Redesigning a minibinder against a YlbF family regulator

The target was a YlbF family regulator from Candidatus Glassbacteria: MDVDSSARELGRLIAQTPEYKYYSQCAKDVDQDEETSRLLQNLKACEQEVMEAQKQGRDISEEMKAAYTRQLQEVQGKSMIKALIASQENYLKLMDKVNQRISEGIRDGAQSRIITNF

The starting design was a 75-residue minibinder: SDEFDAIMRLRQQLDEVEDMIADGEPFDDVIAAFDALERRADELERAGISEQTVRIARELGIRPLRQNFIAANNQ

The two are predicted to dock like this:
Amino acid sequence: MDVDSSARELGRLIAQTPEYKYYSQCAKDVDQDEETSRLLQNLKACEQEVMEAQKQGRDISEEMKAAYTRQLQEVQGKSMIKALIASQENYLKLMDKVNQRISEGIRDGAQSRIITNF
Amino acid sequence: SDEFDAIMRLRQQLDEVEDMIADGEPFDDVIAAFDALERRADELERAGISEQTVRIARELGIRPLRQNFIAANNQ
């Protein structure tokens, strides 16, 4: 088994983990939920309006800041968003562990050759 | 406030990384830009910027875009 085939098999195993499946489902749920998707789009639109005003040297009104804060709080309070964020964090922890195991394997393989040479 | 401006600048930097990807910038340059975004997010948290605000930017912006970029560039 070569490195390429082993890497593809690892990818298939990662896709079958609870972490990947749950993250993938949470992302899909947010994308398919019109209310939640609209909240995220509204937040992004507000952010872009602020950034455009800053680029043009216009003042950011207290009303605009308050609108951004309200939309951010709505997004932060949405249970689907909380689930997505938590699932993303768990999936990234899995990937950190996978990377650590790969690094350990490289080290073990190189060390084994050195120790057992001859 | 200065805190609000700092968060908006982080969001602007993320948009700039999206532009780098769309423009086909080199893989290493895009990865370095993602690393810079993570360091900026860490700096904002240490500066006392709202933890939830930074967490939203990180987990809904920076990290998903990075994952998609790496996956798309796995040739």
């Amino acid at each position: 088994m070569d490195v390429d085939s082993s890497a593809r098999e690892l990818g298939r195993l990662i896709a079958q983990t609870p972490e990947y499946k749950y993250y993938s489902q949470c992302a899909k749920d947010v994308d398919q939920d019109e209310e939640t998707s609209r909240l995220l789009q509204n937040l992004k639109a507000c952010e872009q309006e602020v950034m455009e005003a800053q680029k043009q040297g216009r003042d950011i009104s207290e009303e605009m800041k308050a609108a951004y804060t309200r939309q951010l709080q709505e997004v932060q309070g949405k249970s689907m968003i909380k689930a997505l964020i938590a699932s993303q964090e768990n999936y990234l922890k899995l990937m950190d562990k996978v990377n650590q195991r790969i690094s350990e394997g490289i080290r073990d393989g190189a060390q084994s050759r050195i120790i057992t040479n001859f | 406030s200065d805190e609000f401006d700092a968060i908006m600048r982080l969001r602007q930097q993320l948009d700039e990384v999206e532009d780098m990807i769309a423009d086909g910038e080199p893989f290493d340059d895009v990865i370095a830009a993602f690393d810079a975004l993570e360091r900026r997010a860490d700096e904002l948290e240490r500066a006392g910027i709202s933890e939830q605000t930074v967490r939203i930017a990180r987990e809904l912006g920076i990290r998903p875009l990075r994952q998609n970029f790496i996956a798309a560039n796995n040739q």

The site was mostly helical and largely hydrophobic. The binder's first helix set Phe4 and Met8 against a patch around target Val50 and Tyr68, while its third helix laid Ile56 and Leu60 along target Leu72, Leu84 and Ile85. Salt bridges joined binder Arg11 to target Glu47 and binder Arg55 to target Glu89.

Each mutant was made from the best design so far, called the parent. All structures and binding changes were computed predictions, and none was checked by measurement.

1. Within the binder, swapping Met8 to Arg and Gln12 to Asp decreased predicted affinity. Met8 had rested against target Glu47, Val50 and Tyr68, and Gln12 against Met51. The mutant could not be placed reliably, but new charges plausibly suited this greasy patch poorly.

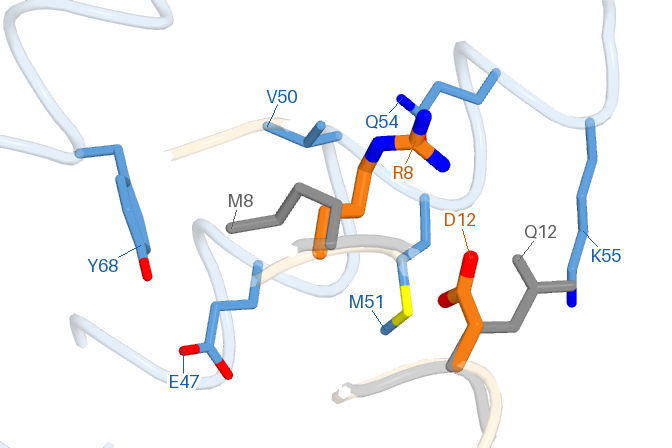
Met8 to Arg and Gln12 to Asp on the parent's pose, with old side chains gray, new ones orange, and target Glu47, Val50, Met51 and Tyr68 blue. The close-ups each come from a single predicted structure, whose polar contacts are dashed; the text follows the consensus of the predictions, so the two can differ.

2. Versus the parent, Met8 to Tyr with Gln67 to Met was predicted to bind worse. No trustworthy pose emerged. Gln67 had only grazed target Tyr23 and Leu92, so the likelier cause was a rigid ring replacing the flexible, well-packed Met8.

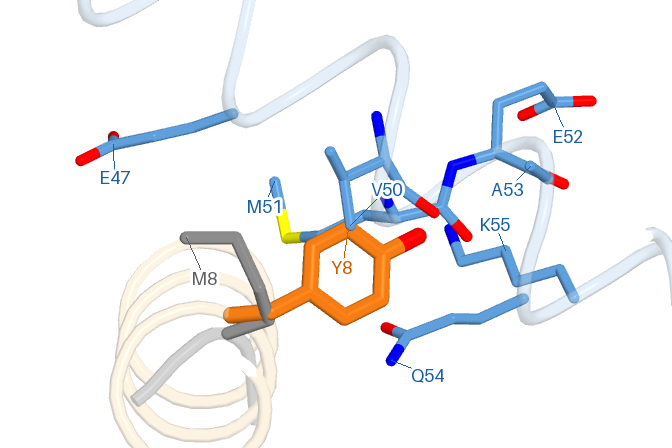
Met8 to Tyr, overlaid on the parent's pose near target Glu47, Val50, Met51 and Gln54.

3. Consider Asp15 to Ser with Leu60 to Val. Relative to the parent, computed affinity was lowered, and the binder's placement became uncertain. Asp15 had made little contact, whereas Leu60 had leaned on target Leu84 and Ile85, which a shorter valine may have struggled to reach.

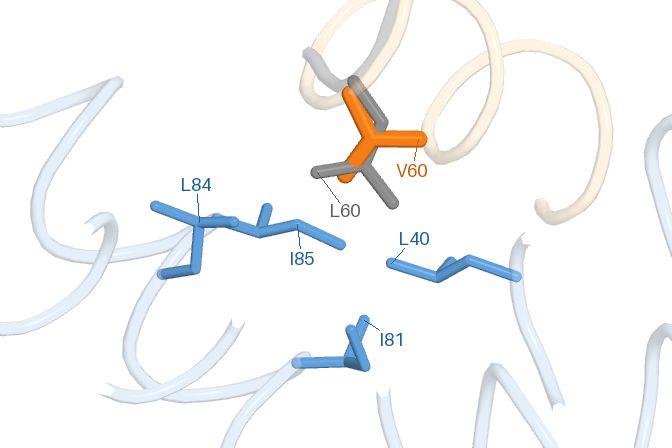
Leu60 to Val, overlaid on the parent's pose near target Leu40, Ile81, Leu84 and Ile85.

4. Arg11 to Pro and Asn74 to Ser in the binder produced roughly equivalent predicted binding. Proline still touched target Glu47 but lost the salt bridge, and it usually strains a helix. A new bridge from binder Glu18 to target Lys44 may have compensated. Position 74 had no lasting contact either way, and the parent stayed.

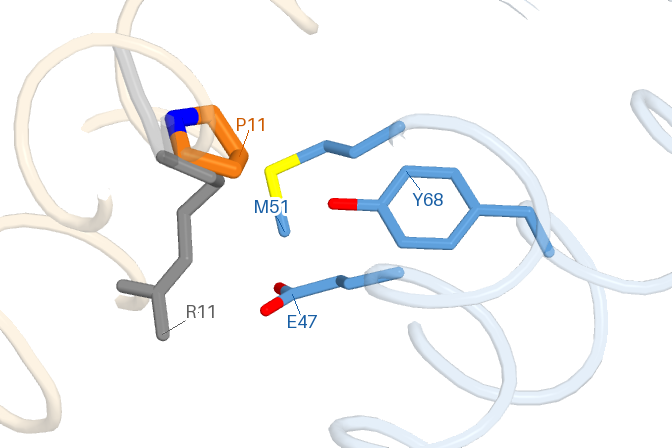
Arg11 to Pro beside target Glu47, Met51 and Tyr68.

5. Swapping Ile56 to Val and Pro64 to Val did not appreciably alter modelled affinity, and neither was kept. Val56 held on to target Ile85 but gave up Leu72 and Gln76, while position 64 lost a faint touch on Gln88. The contacts did not explain why this cost so little.

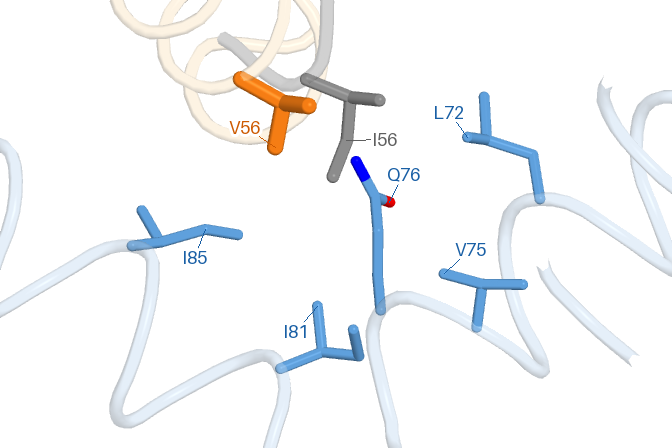
Ile56 to Val among target Leu72, Gln76 and Ile85.

6. Versus the parent, Asp15 to Asn with Gln52 to Glu was predicted to bind better. Asn15 settled against target Met51, which aspartate had only brushed, and binder Arg11 joined it there. Glu52 lay against target Gln76 as glutamine had. Removing a charge beside methionine may have helped, though neither swap was tested alone. Both were carried forward.

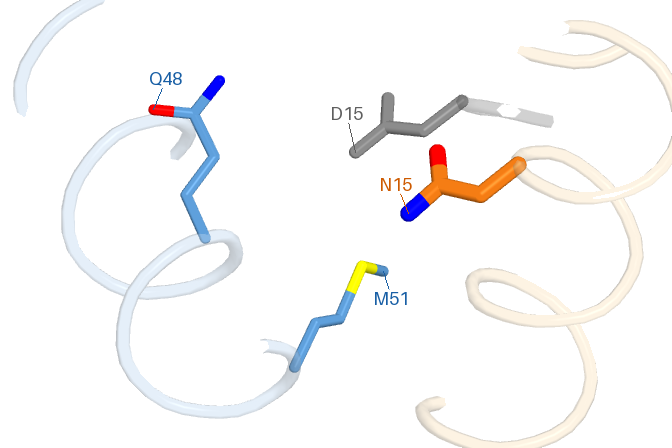
Asp15 to Asn beside target Gln48 and Met51.

7. Next came Ile56 to Leu with Glu59 to Gly. Predicted affinity was raised greatly, and this became the parent. Leu56 kept target Leu72 and Gln76 and traded Ile85 for Val75. Glu59 had touched Ile85 but sat near the like-charged target Glu89. Glycine removed that charge and made a backbone hydrogen bond to target Gln88, against which binder Arg63 now also rested. Both relieved repulsion and a better fit could have contributed.

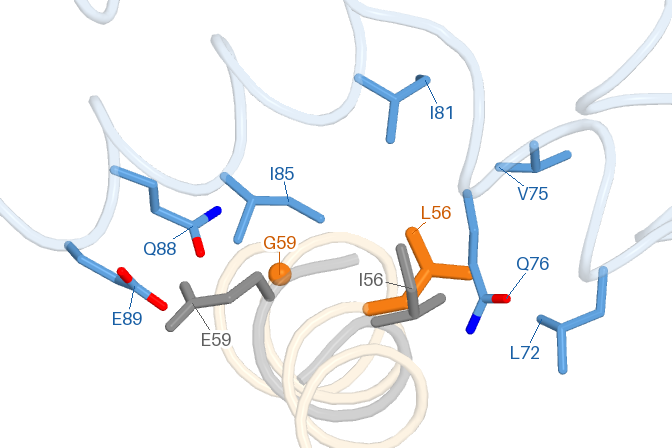
Ile56 to Leu and Glu59 to Gly, with target Leu72, Val75, Gln76, Ile85, Gln88 and Glu89.

8. Gln12 to Thr and Asn15 to Ser produced about the same computed binding as the parent, which stayed. Position 12 remained at the fringe of target Met51, and Ser15 only skimmed the methionine that Asn15 had pressed against. Close packing at position 15 therefore seemed dispensable.

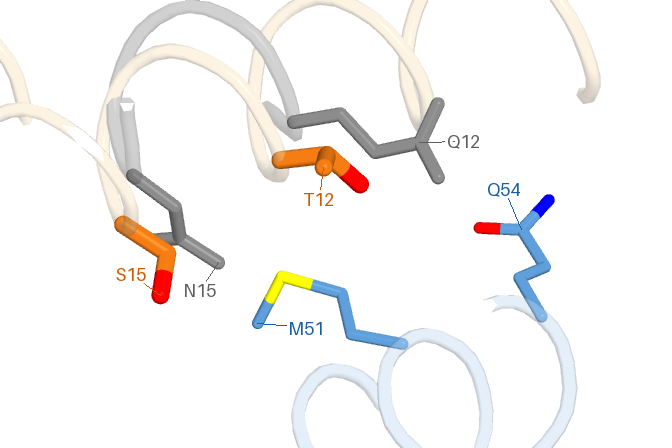
Gln12 to Thr and Asn15 to Ser near target Met51 and Gln54.

9. Within the binder, swapping Met8 to Tyr and Leu60 to Trp sharply decreased predicted affinity. Tyr8 kept target Val50 but left Tyr68 for Met51 and a hydrogen bond to Gln54. Trp60 pressed on target Leu40, where leucine had lightly touched Leu40, Val75, Ile81 and Leu84. The rings may have been too bulky. Tyr8 had now appeared in two losing mutants, though never alone.

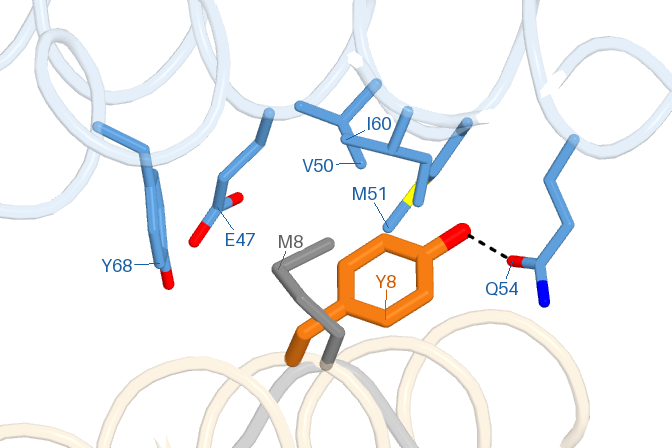
Met8 to Tyr among target Val50, Met51, Gln54 and Tyr68.

10. Versus the parent, Thr53 to Ile with Pro64 to Leu was predicted to bind far worse. Isoleucine could not make threonine's hydrogen bond to target Gln76. Leu64 gained contact with target Tyr23, Gln88, Tyr91 and Leu92, but the binder shifted, pulling its Glu52 off Gln76 and Arg55 off Ile85 and breaking Gly59's bond to Gln88. The new packing apparently could not repay those losses.

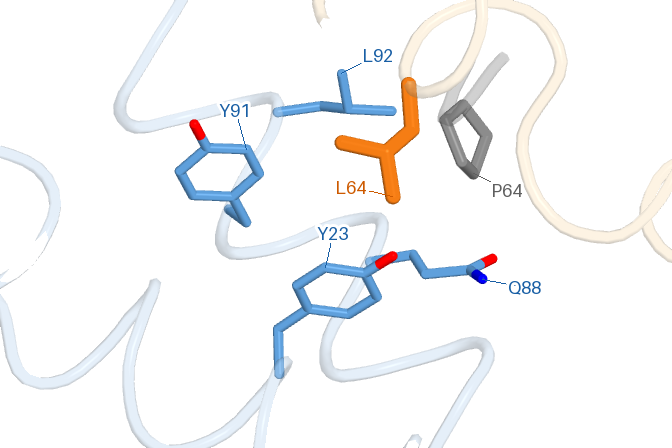
Pro64 to Leu, with the parent overlaid on the new pose, near target Tyr23, Gln88, Tyr91 and Leu92.

11. Consider Ser1 to Asn with Glu52 to Asp. Modelled affinity was neither clearly raised nor lowered, so the parent stayed. The binder's first residue lost a glancing contact with target Lys65, and the shorter Asp52 scarcely reached Gln76. Neither contact appeared to matter much.

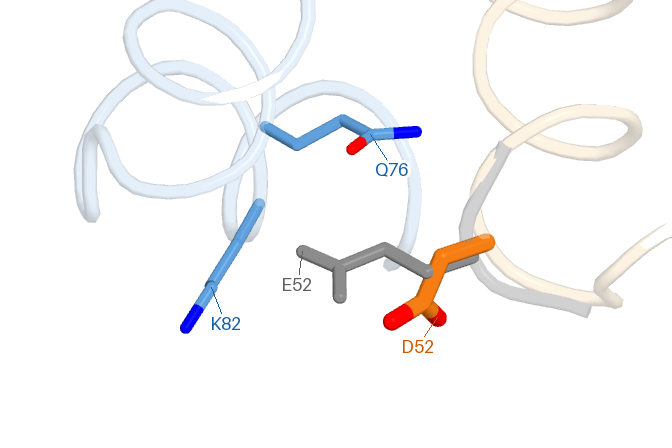
Glu52 to Asp near target Gln76 and Lys82.

12. Arg63 to Gln and Gln67 to Ala in the binder produced looser predicted binding. Gln63 still lay against target Gln88 and Leu92, whereas Ala67 lost a hydrogen bond to Tyr23 and offered no contact in return. Leaving that spot empty may have hurt, as may losing arginine's charge and length.

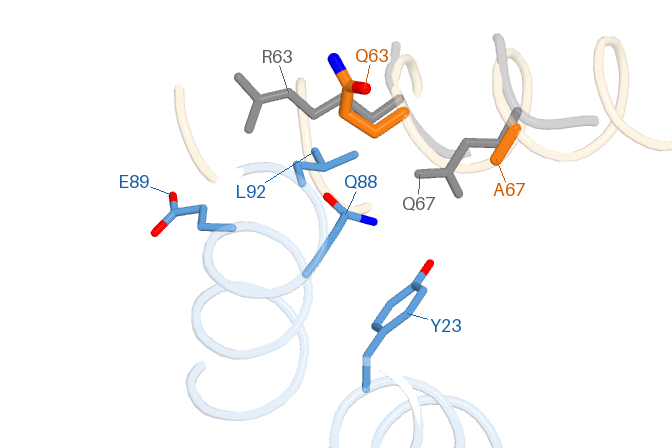
Arg63 to Gln and Gln67 to Ala, with target Tyr23, Gln88, Glu89 and Leu92.

13. Swapping Ala57 to Ile and Gln67 to Met increased predicted affinity, and both were kept. Met67 exchanged the hydrogen bond for light contact with target Tyr23, Gln88 and Leu92. Position 57 had no stable target contact before or after, while binder Thr53 took over from Leu56 against target Leu72. The helix may have seated differently, but the contacts gave no clear explanation.

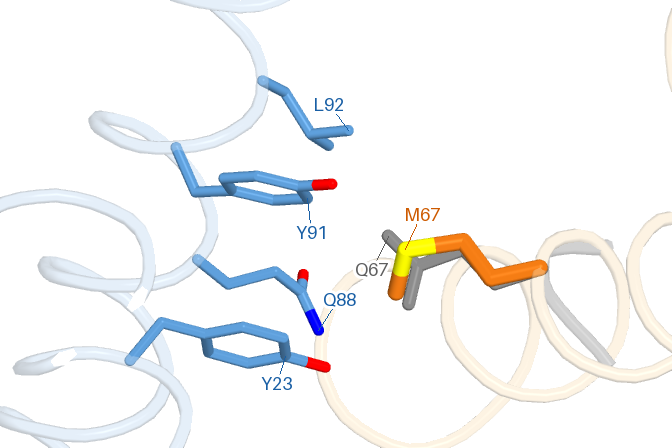
Gln67 to Met near target Tyr23, Gln88, Tyr91 and Leu92.

14. Versus the new parent, Phe4 to Trp with Gln12 to Val was predicted to bind about equally well, and was set aside. Tryptophan covered target Ile60, Lys65 and Tyr68 just as phenylalanine had. Val12 nestled against target Met51 and Gln54, and binder Asp19 formed a salt bridge with target Lys55. These gains were perhaps offset as binder Met8 left Met51 and Glu52 left Gln76.

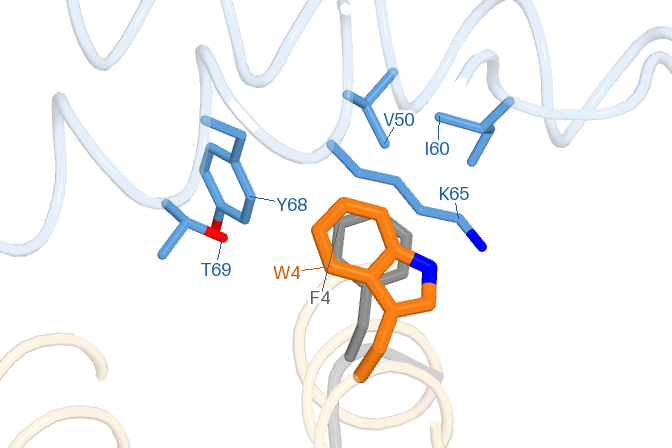
Phe4 to Trp beside target Ile60, Lys65 and Tyr68.

15. Take Asn15 to Ser with Glu52 to Ser. Computed affinity was essentially unchanged, and the parent stayed. Ser15 remained against target Met51, although binder Met8 lost contact there, and Ser52 replaced packing against target Gln76 with a backbone hydrogen bond. Both positions again seemed tolerant of small polar residues.

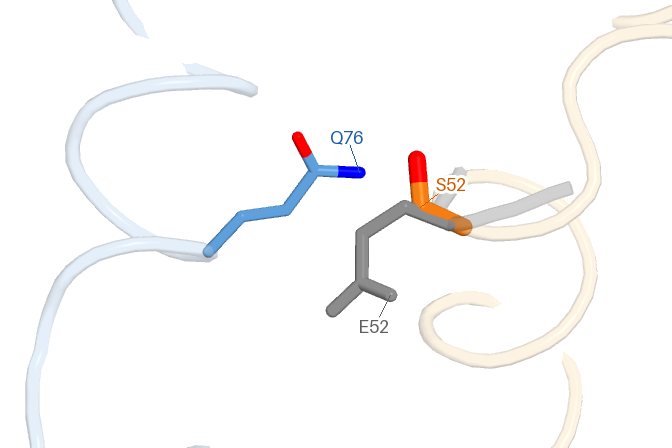
Glu52 to Ser beside target Gln76.

16. Ile7 to Asn and Leu56 to Lys in the binder produced much looser predicted binding. Asn7 stayed on target Tyr68 and added a hydrogen bond, while Lys56 kept Gln76 but lost Val75. Binder Thr53 lost its hold on Leu72 and Gln76, and Met8 left Met51, despite new contacts along the third helix. Putting polar and charged groups into hydrophobic packing was the probable cost.

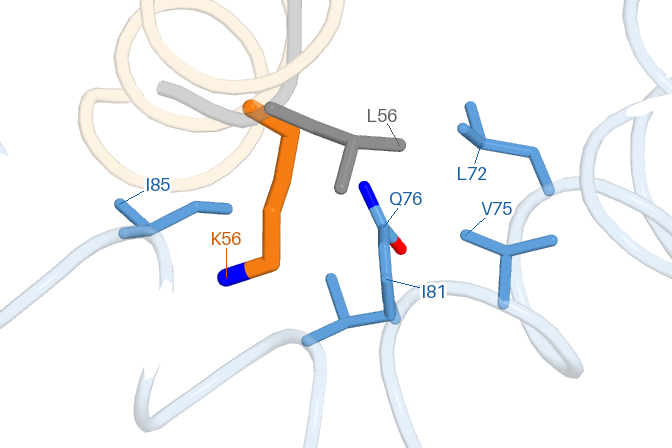
Leu56 to Lys among target Leu72, Val75, Gln76, Ile81 and Ile85.

The best design was mutant 13, predicted to bind far better than the start. It carried Asp15 to Asn, Gln52 to Glu, Ile56 to Leu, Ala57 to Ile, Glu59 to Gly and Gln67 to Met, and its interface was modelled with confidence.

Final sequence: SDEFDAIMRLRQQLNEVEDMIADGEPFDDVIAAFDALERRADELERAGISEETVRLIRGLGIRPLRMNFIAANNQ

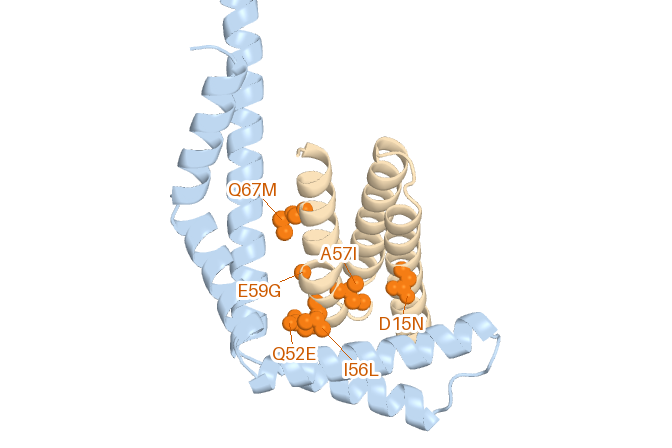
The final complex, with the target pale blue, the binder pale orange and the changed side chains as orange spheres.

On the binder's first helix, the predictions favored hydrophobic cover for target Val50, Met51, Ile60 and Tyr68: an aromatic ring at position 4, isoleucine at 7 and flexible methionine at 8. An uncharged polar residue suited position 15, beside target Met51. Binder Arg11 paired with target Glu47, though that bridge appeared replaceable.

On the third helix, they favored threonine at 53 to hydrogen bond with target Gln76, arginine at 55 to pair with Glu89, and leucines at 56 and 60 against Val75 and Ile81. Glycine at 59 offered its backbone to target Gln88, and arginine at 63 covered Gln88 and Leu92. Isoleucine at 57 and methionine at 67 were favored as a pair, while positions 12 and 52 accepted several side chains.

Because swaps always came in pairs, the warnings are inferences. The predictions argued against charges at binder positions 8 and 56, an acid at 59 near target Glu89, large rings at 8 and 60, and extra hydrophobic contact gained at the expense of the hydrogen bonds to target Gln76 and Gln88.